Q: The target is acylphosphatase: MIARHVFVSGRVQGVFFRDWTVETARALGLTGWVRNLSDGRVEVVAQGDENAMNRLLEKCREGSEAARVDKLDVSPAEPQDFTSFERAATA

The starting nanobody, numbered sequentially along its chain, is: EVQLVESGGGLVQPGRSLTLSCAASGSSFSGDLMGWYRQAPGKQRELVAAIIDDLINYADSVKGRFTISRDNAKNSIYLQMNSLRPEDTALYYCARIDSRDSQKMYWGQGTQVTVSS

Here is the predicted structure of the unmutated complex.
Amino acid sequence: MIARHVFVSGRVQGVFFRDWTVETARALGLTGWVRNLSDGRVEVVAQGDENAMNRLLEKCREGSEAARVDKLDVSPAEPQDFTSFERAATA
Amino acid sequence: EVQLVESGGGLVQPGRSLTLSCAASGSSFSGDLMGWYRQAPGKQRELVAAIIDDLINYADSVKGRFTISRDNAKNSIYLQMNSLRPEDTALYYCARIDSRDSQKMYWGQGTQVTVSS
Repeated sequence: MIARHVFVSGRVQGVFFRDWTVETARALGLTGWVRNLSDGRVEVVAQGDENAMNRLLEKCREGSEAARVDKLDVSPAEPQDFTSFERAATA
Repeated sequence: EVQLVESGGGLVQPGRSLTLSCAASGSSFSGDLMGWYRQAPGKQRELVAAIIDDLINYADSVKGRFTISRDNAKNSIYLQMNSLRPEDTALYYCARIDSRDSQKMYWGQGTQVTVSS
């Protein structure tokens, strides 16, 4: 069980990136949330298995034709009592 | 263009087993996140199992009874369902959860599994 706090920079808002993050994290068994930030970044807090986390981060770094990811800032976080993975309100 | 075709559903008695198959066409799913979902009448579609490379995740309700596997050479995934219960009755869907081009889920048409005494 590990937790990570992630900021995603690039063309990552308005291109289904949050919905993709929710479905991918859920399929990998991760809990937490994803949200847009007013500065144009996407913020992710995720926790779960280290291998599943590494796979989510790898997929984020790859991006897609619709979502160009320029930078991932990854920090350790403290595990919390998340039971699901959800979209959160824009901050 | 990706197409997913499920097969192997049917009517079985509680305690029996079934194997579901999903063949992908159009392109290789190697490296993609693939999964099985199910939807019972009047309920929301729920994840059953997902697989990417050597990583597997199961819903709690099926752990120890169901096994997902993948055969890259046949571009297929499978769901071995053991110790079936009436609560497992649902339309089972194969899904390609992560598509590199659009980050869009792709679904099959589903195969019905009915567990009834």

A: All structures and binding effects here are computed estimates that only experiments could confirm.

Q: Does G31Q + L55V give the nanobody stronger binding?

A: Yes, stronger binding is predicted, and this variant becomes the parent sequence. In CDR2, the shorter V55 still touches target N51 and trades R55 for A52. Position 31 in CDR1 keeps its backbone hydrogen bond to target K59. Either mutation could account for the gain.

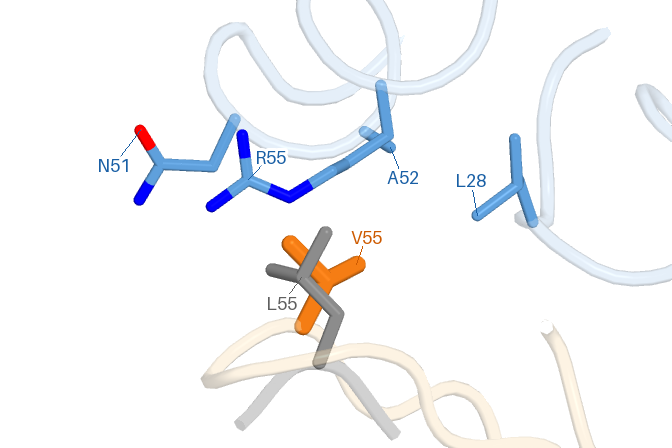
L55V beside target L28, N51, A52 and R55, with the old side chain gray, the new one orange and target residues blue. Dashes in these pictures mark polar contacts in a single prediction; the text counts only contacts that most of the models share.

Q: Does L33F + A50L + D53Y + V55Q damage binding?

A: It does; predicted binding suffers badly, and no reliable pose emerges. Binder L33 and A50 normally rest against target A27, while D53 forms a salt bridge with target R55. Crowding and the lost charge are plausible causes.

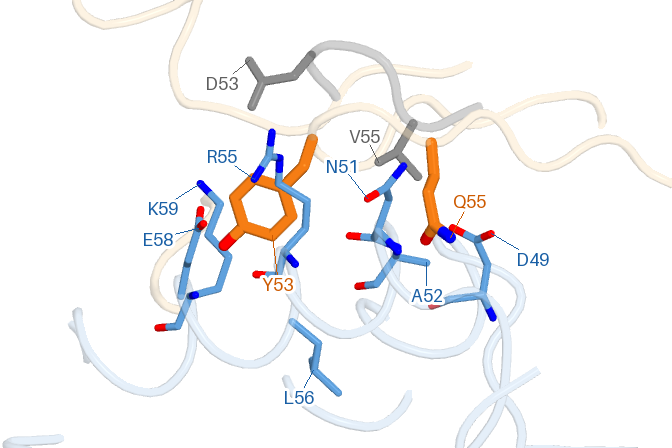
V55Q and D53Y overlaid on the parent pose, near target N51, A52 and R55.

Q: Is D101Y + M105F tolerated without loss of affinity?

A: Yes, predicted affinity is about unchanged, so the parent sequence stays. In CDR3, Y101 lies against target E65, which D101 only grazes, and F105 meets target E23 as methionine does. Binder R100 gains a backbone hydrogen bond to E65, while L33 loses target T24.

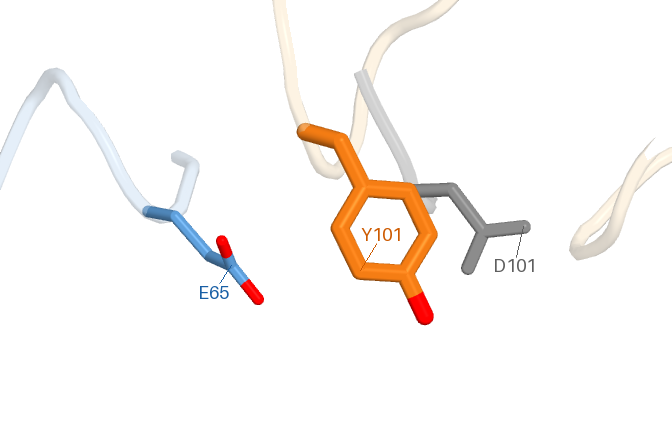
D101Y beside target E65.

Q: Does M105N bring about stronger binding?

A: No, modelled binding weakens. Methionine lies against target E23, whereas asparagine hydrogen-bonds to it. That bond may not repay the cost of shedding water and giving up nonpolar contact.

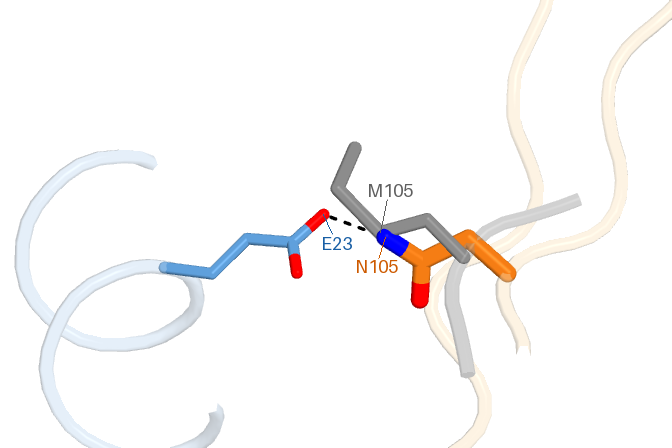
M105N beside target E23.

Q: Does D101Y alone harm binding?

A: It doesn't; predicted binding improves, and the mutation joins the parent sequence. A ring resting on target E65 replaces an acid that probably repels it, and binder R100 again gains its backbone bond. This suggests that M105F cancels the benefit in the earlier pair.

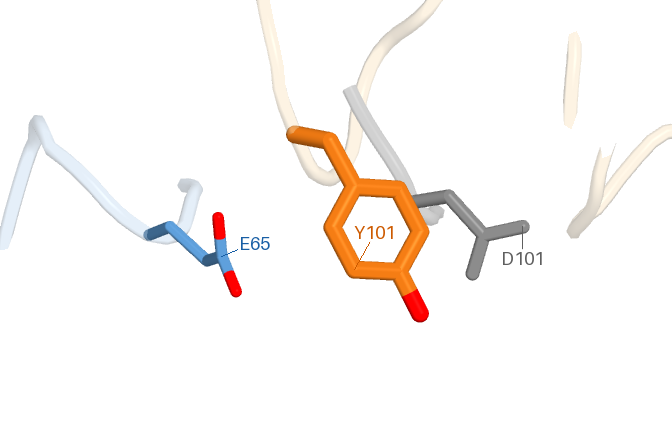
The single mutation D101Y with target E65.

Q: Is L33N + I97Y tolerated?

A: No, much of the predicted affinity is lost, and the binder cannot be placed with confidence. In the parent sequence, L33 covers target A27 and L28, and I97 meets target E23. Asparagine may be too polar for that patch, or tyrosine too large for its space.

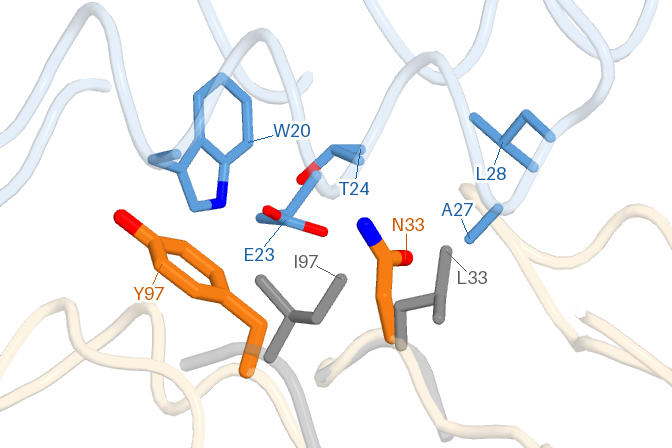
I97Y and L33N overlaid on the parent pose, near target W20, E23, T24, A27 and L28.

Q: Does S99A + Y101L strengthen binding?

A: No, computed binding weakens. Binder S99 sits against target W20 and Y101 against target E65, but their replacements only brush the surface. Either loosened contact could be responsible.

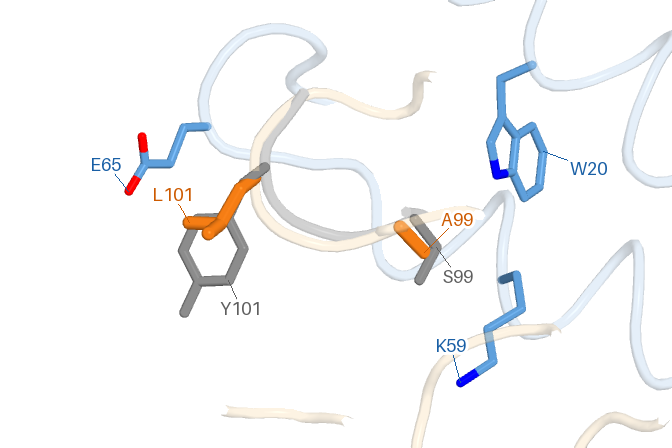
S99A and Y101L with target W20, K59 and E65.

Q: Assess whether Q103F damages binding.

A: It doesn't; predicted binding is stable, and the parent sequence stays. Glutamine touches target F17, W20 and S64, hydrogen-bonding to S64. Phenylalanine also reaches F16, G63 and A67 but loses that bond, and binder R100 loses its salt bridge to target E62. The gains and losses seem to balance.

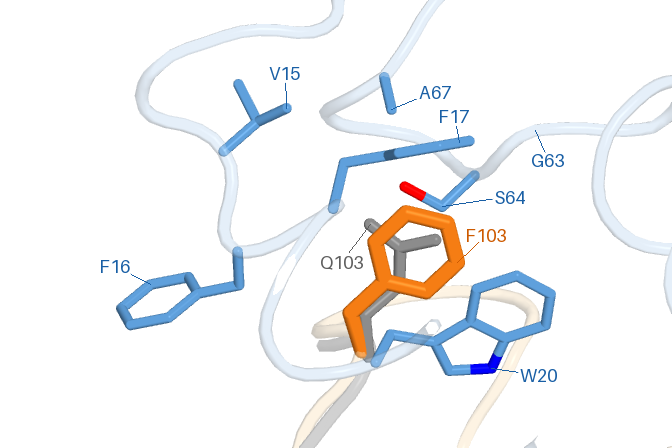
Q103F among target F16, F17, W20, G63, S64 and A67.

Q: Does affinity survive D53Q + D54Y + Q103W + K104V?

A: No, predicted affinity falls sharply, with no dependable pose. The variant removes the acids that pair with target R55, puts a bulky ring where Q103 meets target W20, and shortens the side chain lying on target F16. Their effects cannot be separated.

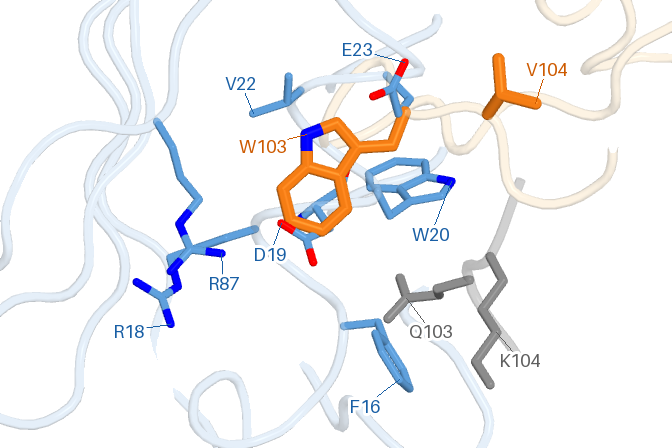
Q103W and K104V overlaid on the parent pose, near target F16, D19, W20 and E23.

Q: Does N57P make binding stronger?

A: No, modelled binding is far weaker and the pose is uncertain. Binder N57 donates a hydrogen bond to the backbone of target A27 and touches L28. Proline cannot donate that bond and may also distort CDR2.

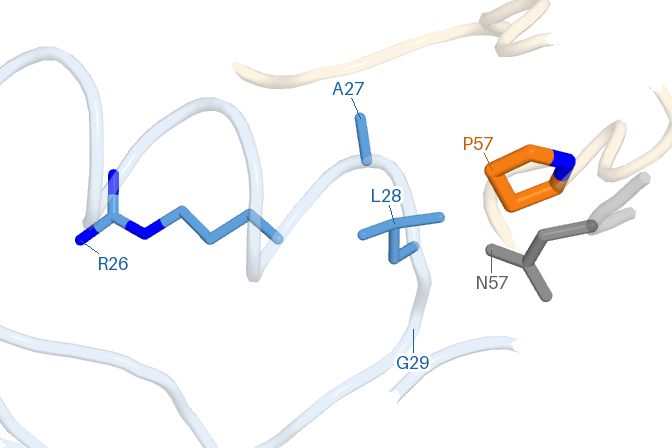
N57P near target R26, A27, L28 and G29.

Q: Does R100Y + S102A hurt binding?

A: It does; predicted binding suffers. Y100 keeps the backbone bond to target E65 and lies against S64 and E65, but gives up arginine's bonds to E62. Binder Y101 also loses target E65, and K104 loses target F16, so the loop may sit less well. Position 102 hardly touches the target either way.

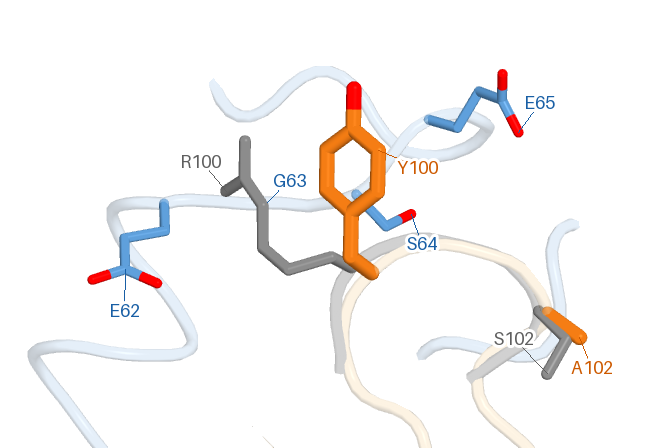
R100Y and S102A with target E62, G63, S64 and E65.

Q: Is L33H + S99Y + R100K + K104H tolerated without loss of affinity?

A: No, a large loss is predicted. H33 leaves target A27 and L28 to hydrogen-bond with K59. Y99 still meets target W20, but K100 loses the bonds to target E62 and E65, and H104 leaves target F16. Several of these losses may contribute.

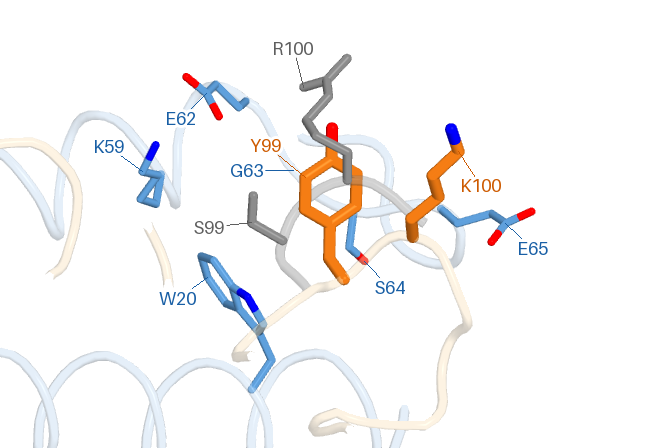
S99Y and R100K near target W20, K59, E62 and E65.

Q: Does V55H bind more strongly than the parent sequence?

A: No, computed binding weakens greatly. Histidine keeps valine's contacts with target N51 and A52 and adds L28 and R55, while binder L33 loses L28 and R100 loses its salt bridge. Despite touching more, the ring may be too bulky or polar here.

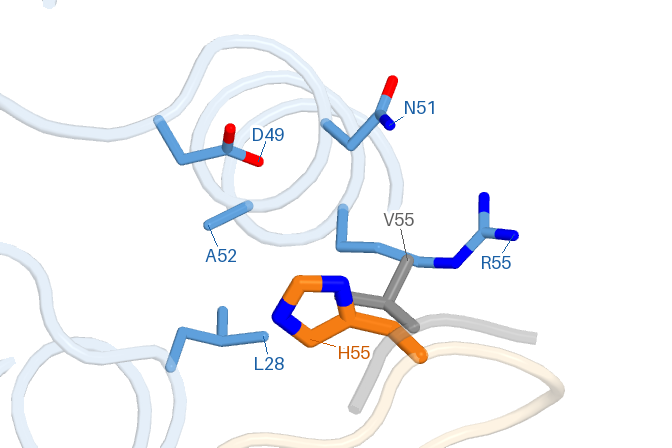
V55H among target L28, N51, A52 and R55.

Q: Assess whether Q103S damages binding.

A: It does; predicted binding suffers severely. Serine gives up target F17, W20 and S64 and touches D19 instead, and binder K104 loses target F16. Since glutamine and phenylalanine both serve here, serine is probably too short to fill this aromatic site.

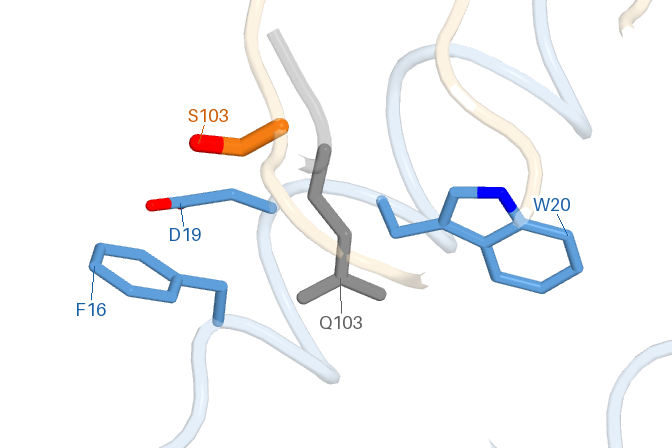
Q103S with the parent binder overlaid on the new pose, near target F16, D19 and W20.

Q: Is D53R tolerated?

A: No, expected affinity drops steeply, and no trustworthy pose results. Aspartate pairs with target R55, though it also lies near the acidic E58. Reversing the charge removes that salt bridge and probably brings repulsion from target R55 and K59.

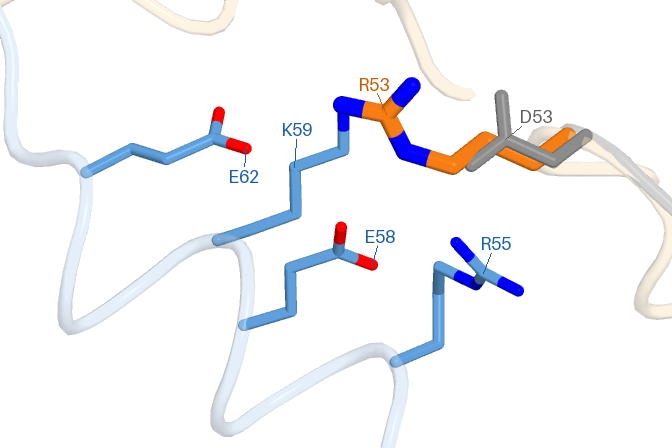
D53R overlaid on the parent pose, near target R55, E58, K59 and E62.

Q: Does N57Q + S99N bring about stronger binding?

A: No, predicted binding is much weaker. The longer Q57 lies along target A27, L28 and G29 but loses the bond to A27's backbone, and binder Q31 loses its bond to target K59. N99 gains a hydrogen bond to target W20, apparently too little to compensate.

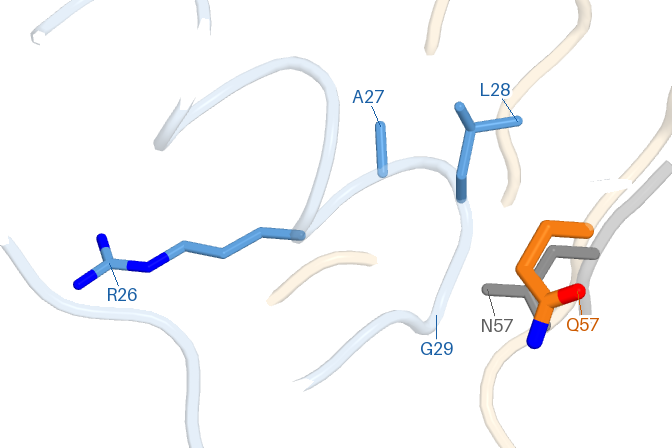
N57Q beside target R26, A27, L28 and G29.

Q: Does Q31G + S102T + Q103Y + K104R impair binding?

A: It doesn't; modelled binding improves, and this becomes the parent sequence. Y103 keeps target F17, W20 and S64 and adds F16 and A67, though without glutamine's hydrogen bond. G31 retains the backbone bond to target K59, R104 stays on target F16, and T102 only skims it. Binder D53 gains a salt bridge to K59 as R100 loses its own to target E62. Aromatic contact may help, but no single mutation can take the credit.

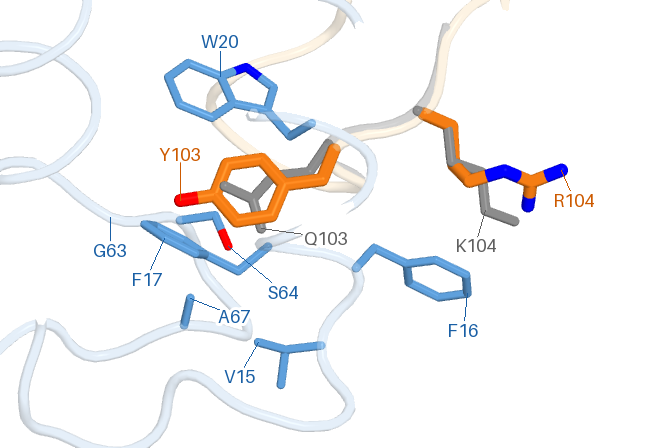
Q103Y and K104R among target F16, F17, W20, S64 and A67.

Q: Is N57G + Y103F tolerated without loss of affinity?

A: No, predicted affinity is far lower. F103 keeps tyrosine's contacts and adds target G63, whereas G57 loses the hydrogen bond to target A27 and the contact with L28. Given the other variants at these positions, N57G is the likelier cause.

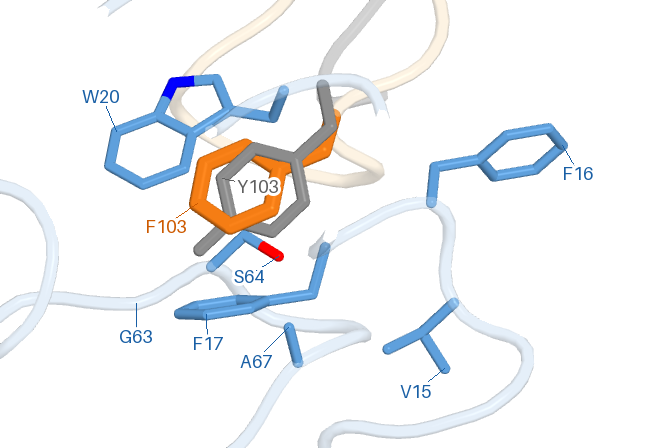
Y103F among target F16, F17, W20, G63, S64 and A67.

Q: Which design is best overall?

A: The one carrying L55V + D101Y + S102T + Q103Y + K104R, with position 31 back to glycine. It has a confident modelled interface and is predicted to bind far better than the start: EVQLVESGGGLVQPGRSLTLSCAASGSSFSGDLMGWYRQAPGKQRELVAAIIDDVINYADSVKGRFTISRDNAKNSIYLQMNSLRPEDTALYYCARIDSRYTYRMYWGQGTQVTVSS

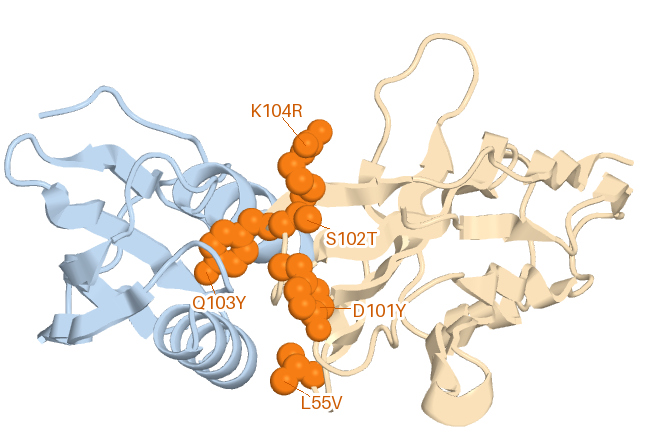
The final complex, with the target pale blue, the binder pale orange and side chains that differ from the start as orange spheres.

Q: What does this target want from a binder?

A: Along the target's helices, the predictions favor a nonpolar L33 over target T24, A27 and L28, a compact V55 by target N51 and A52, and N57 bonded to the backbone of A27. They also favor an acid at binder position 53 facing target R55 and K59, with D54 also pairing with R55.

In CDR3, they favor tyrosine at 101 against target E65, and a side chain at 103 large enough to reach target F17 and W20, such as tyrosine. The best design also keeps S99 on target W20, R100 bonded to the backbone of E65, R104 on target F16 and M105 on target E23.

The predictions argue against a positive charge at binder position 53, histidine at 55, replacing N57, serine at 103 and asparagine at 105. They also suggest leaving L33 alone, though that evidence comes only from combined mutations.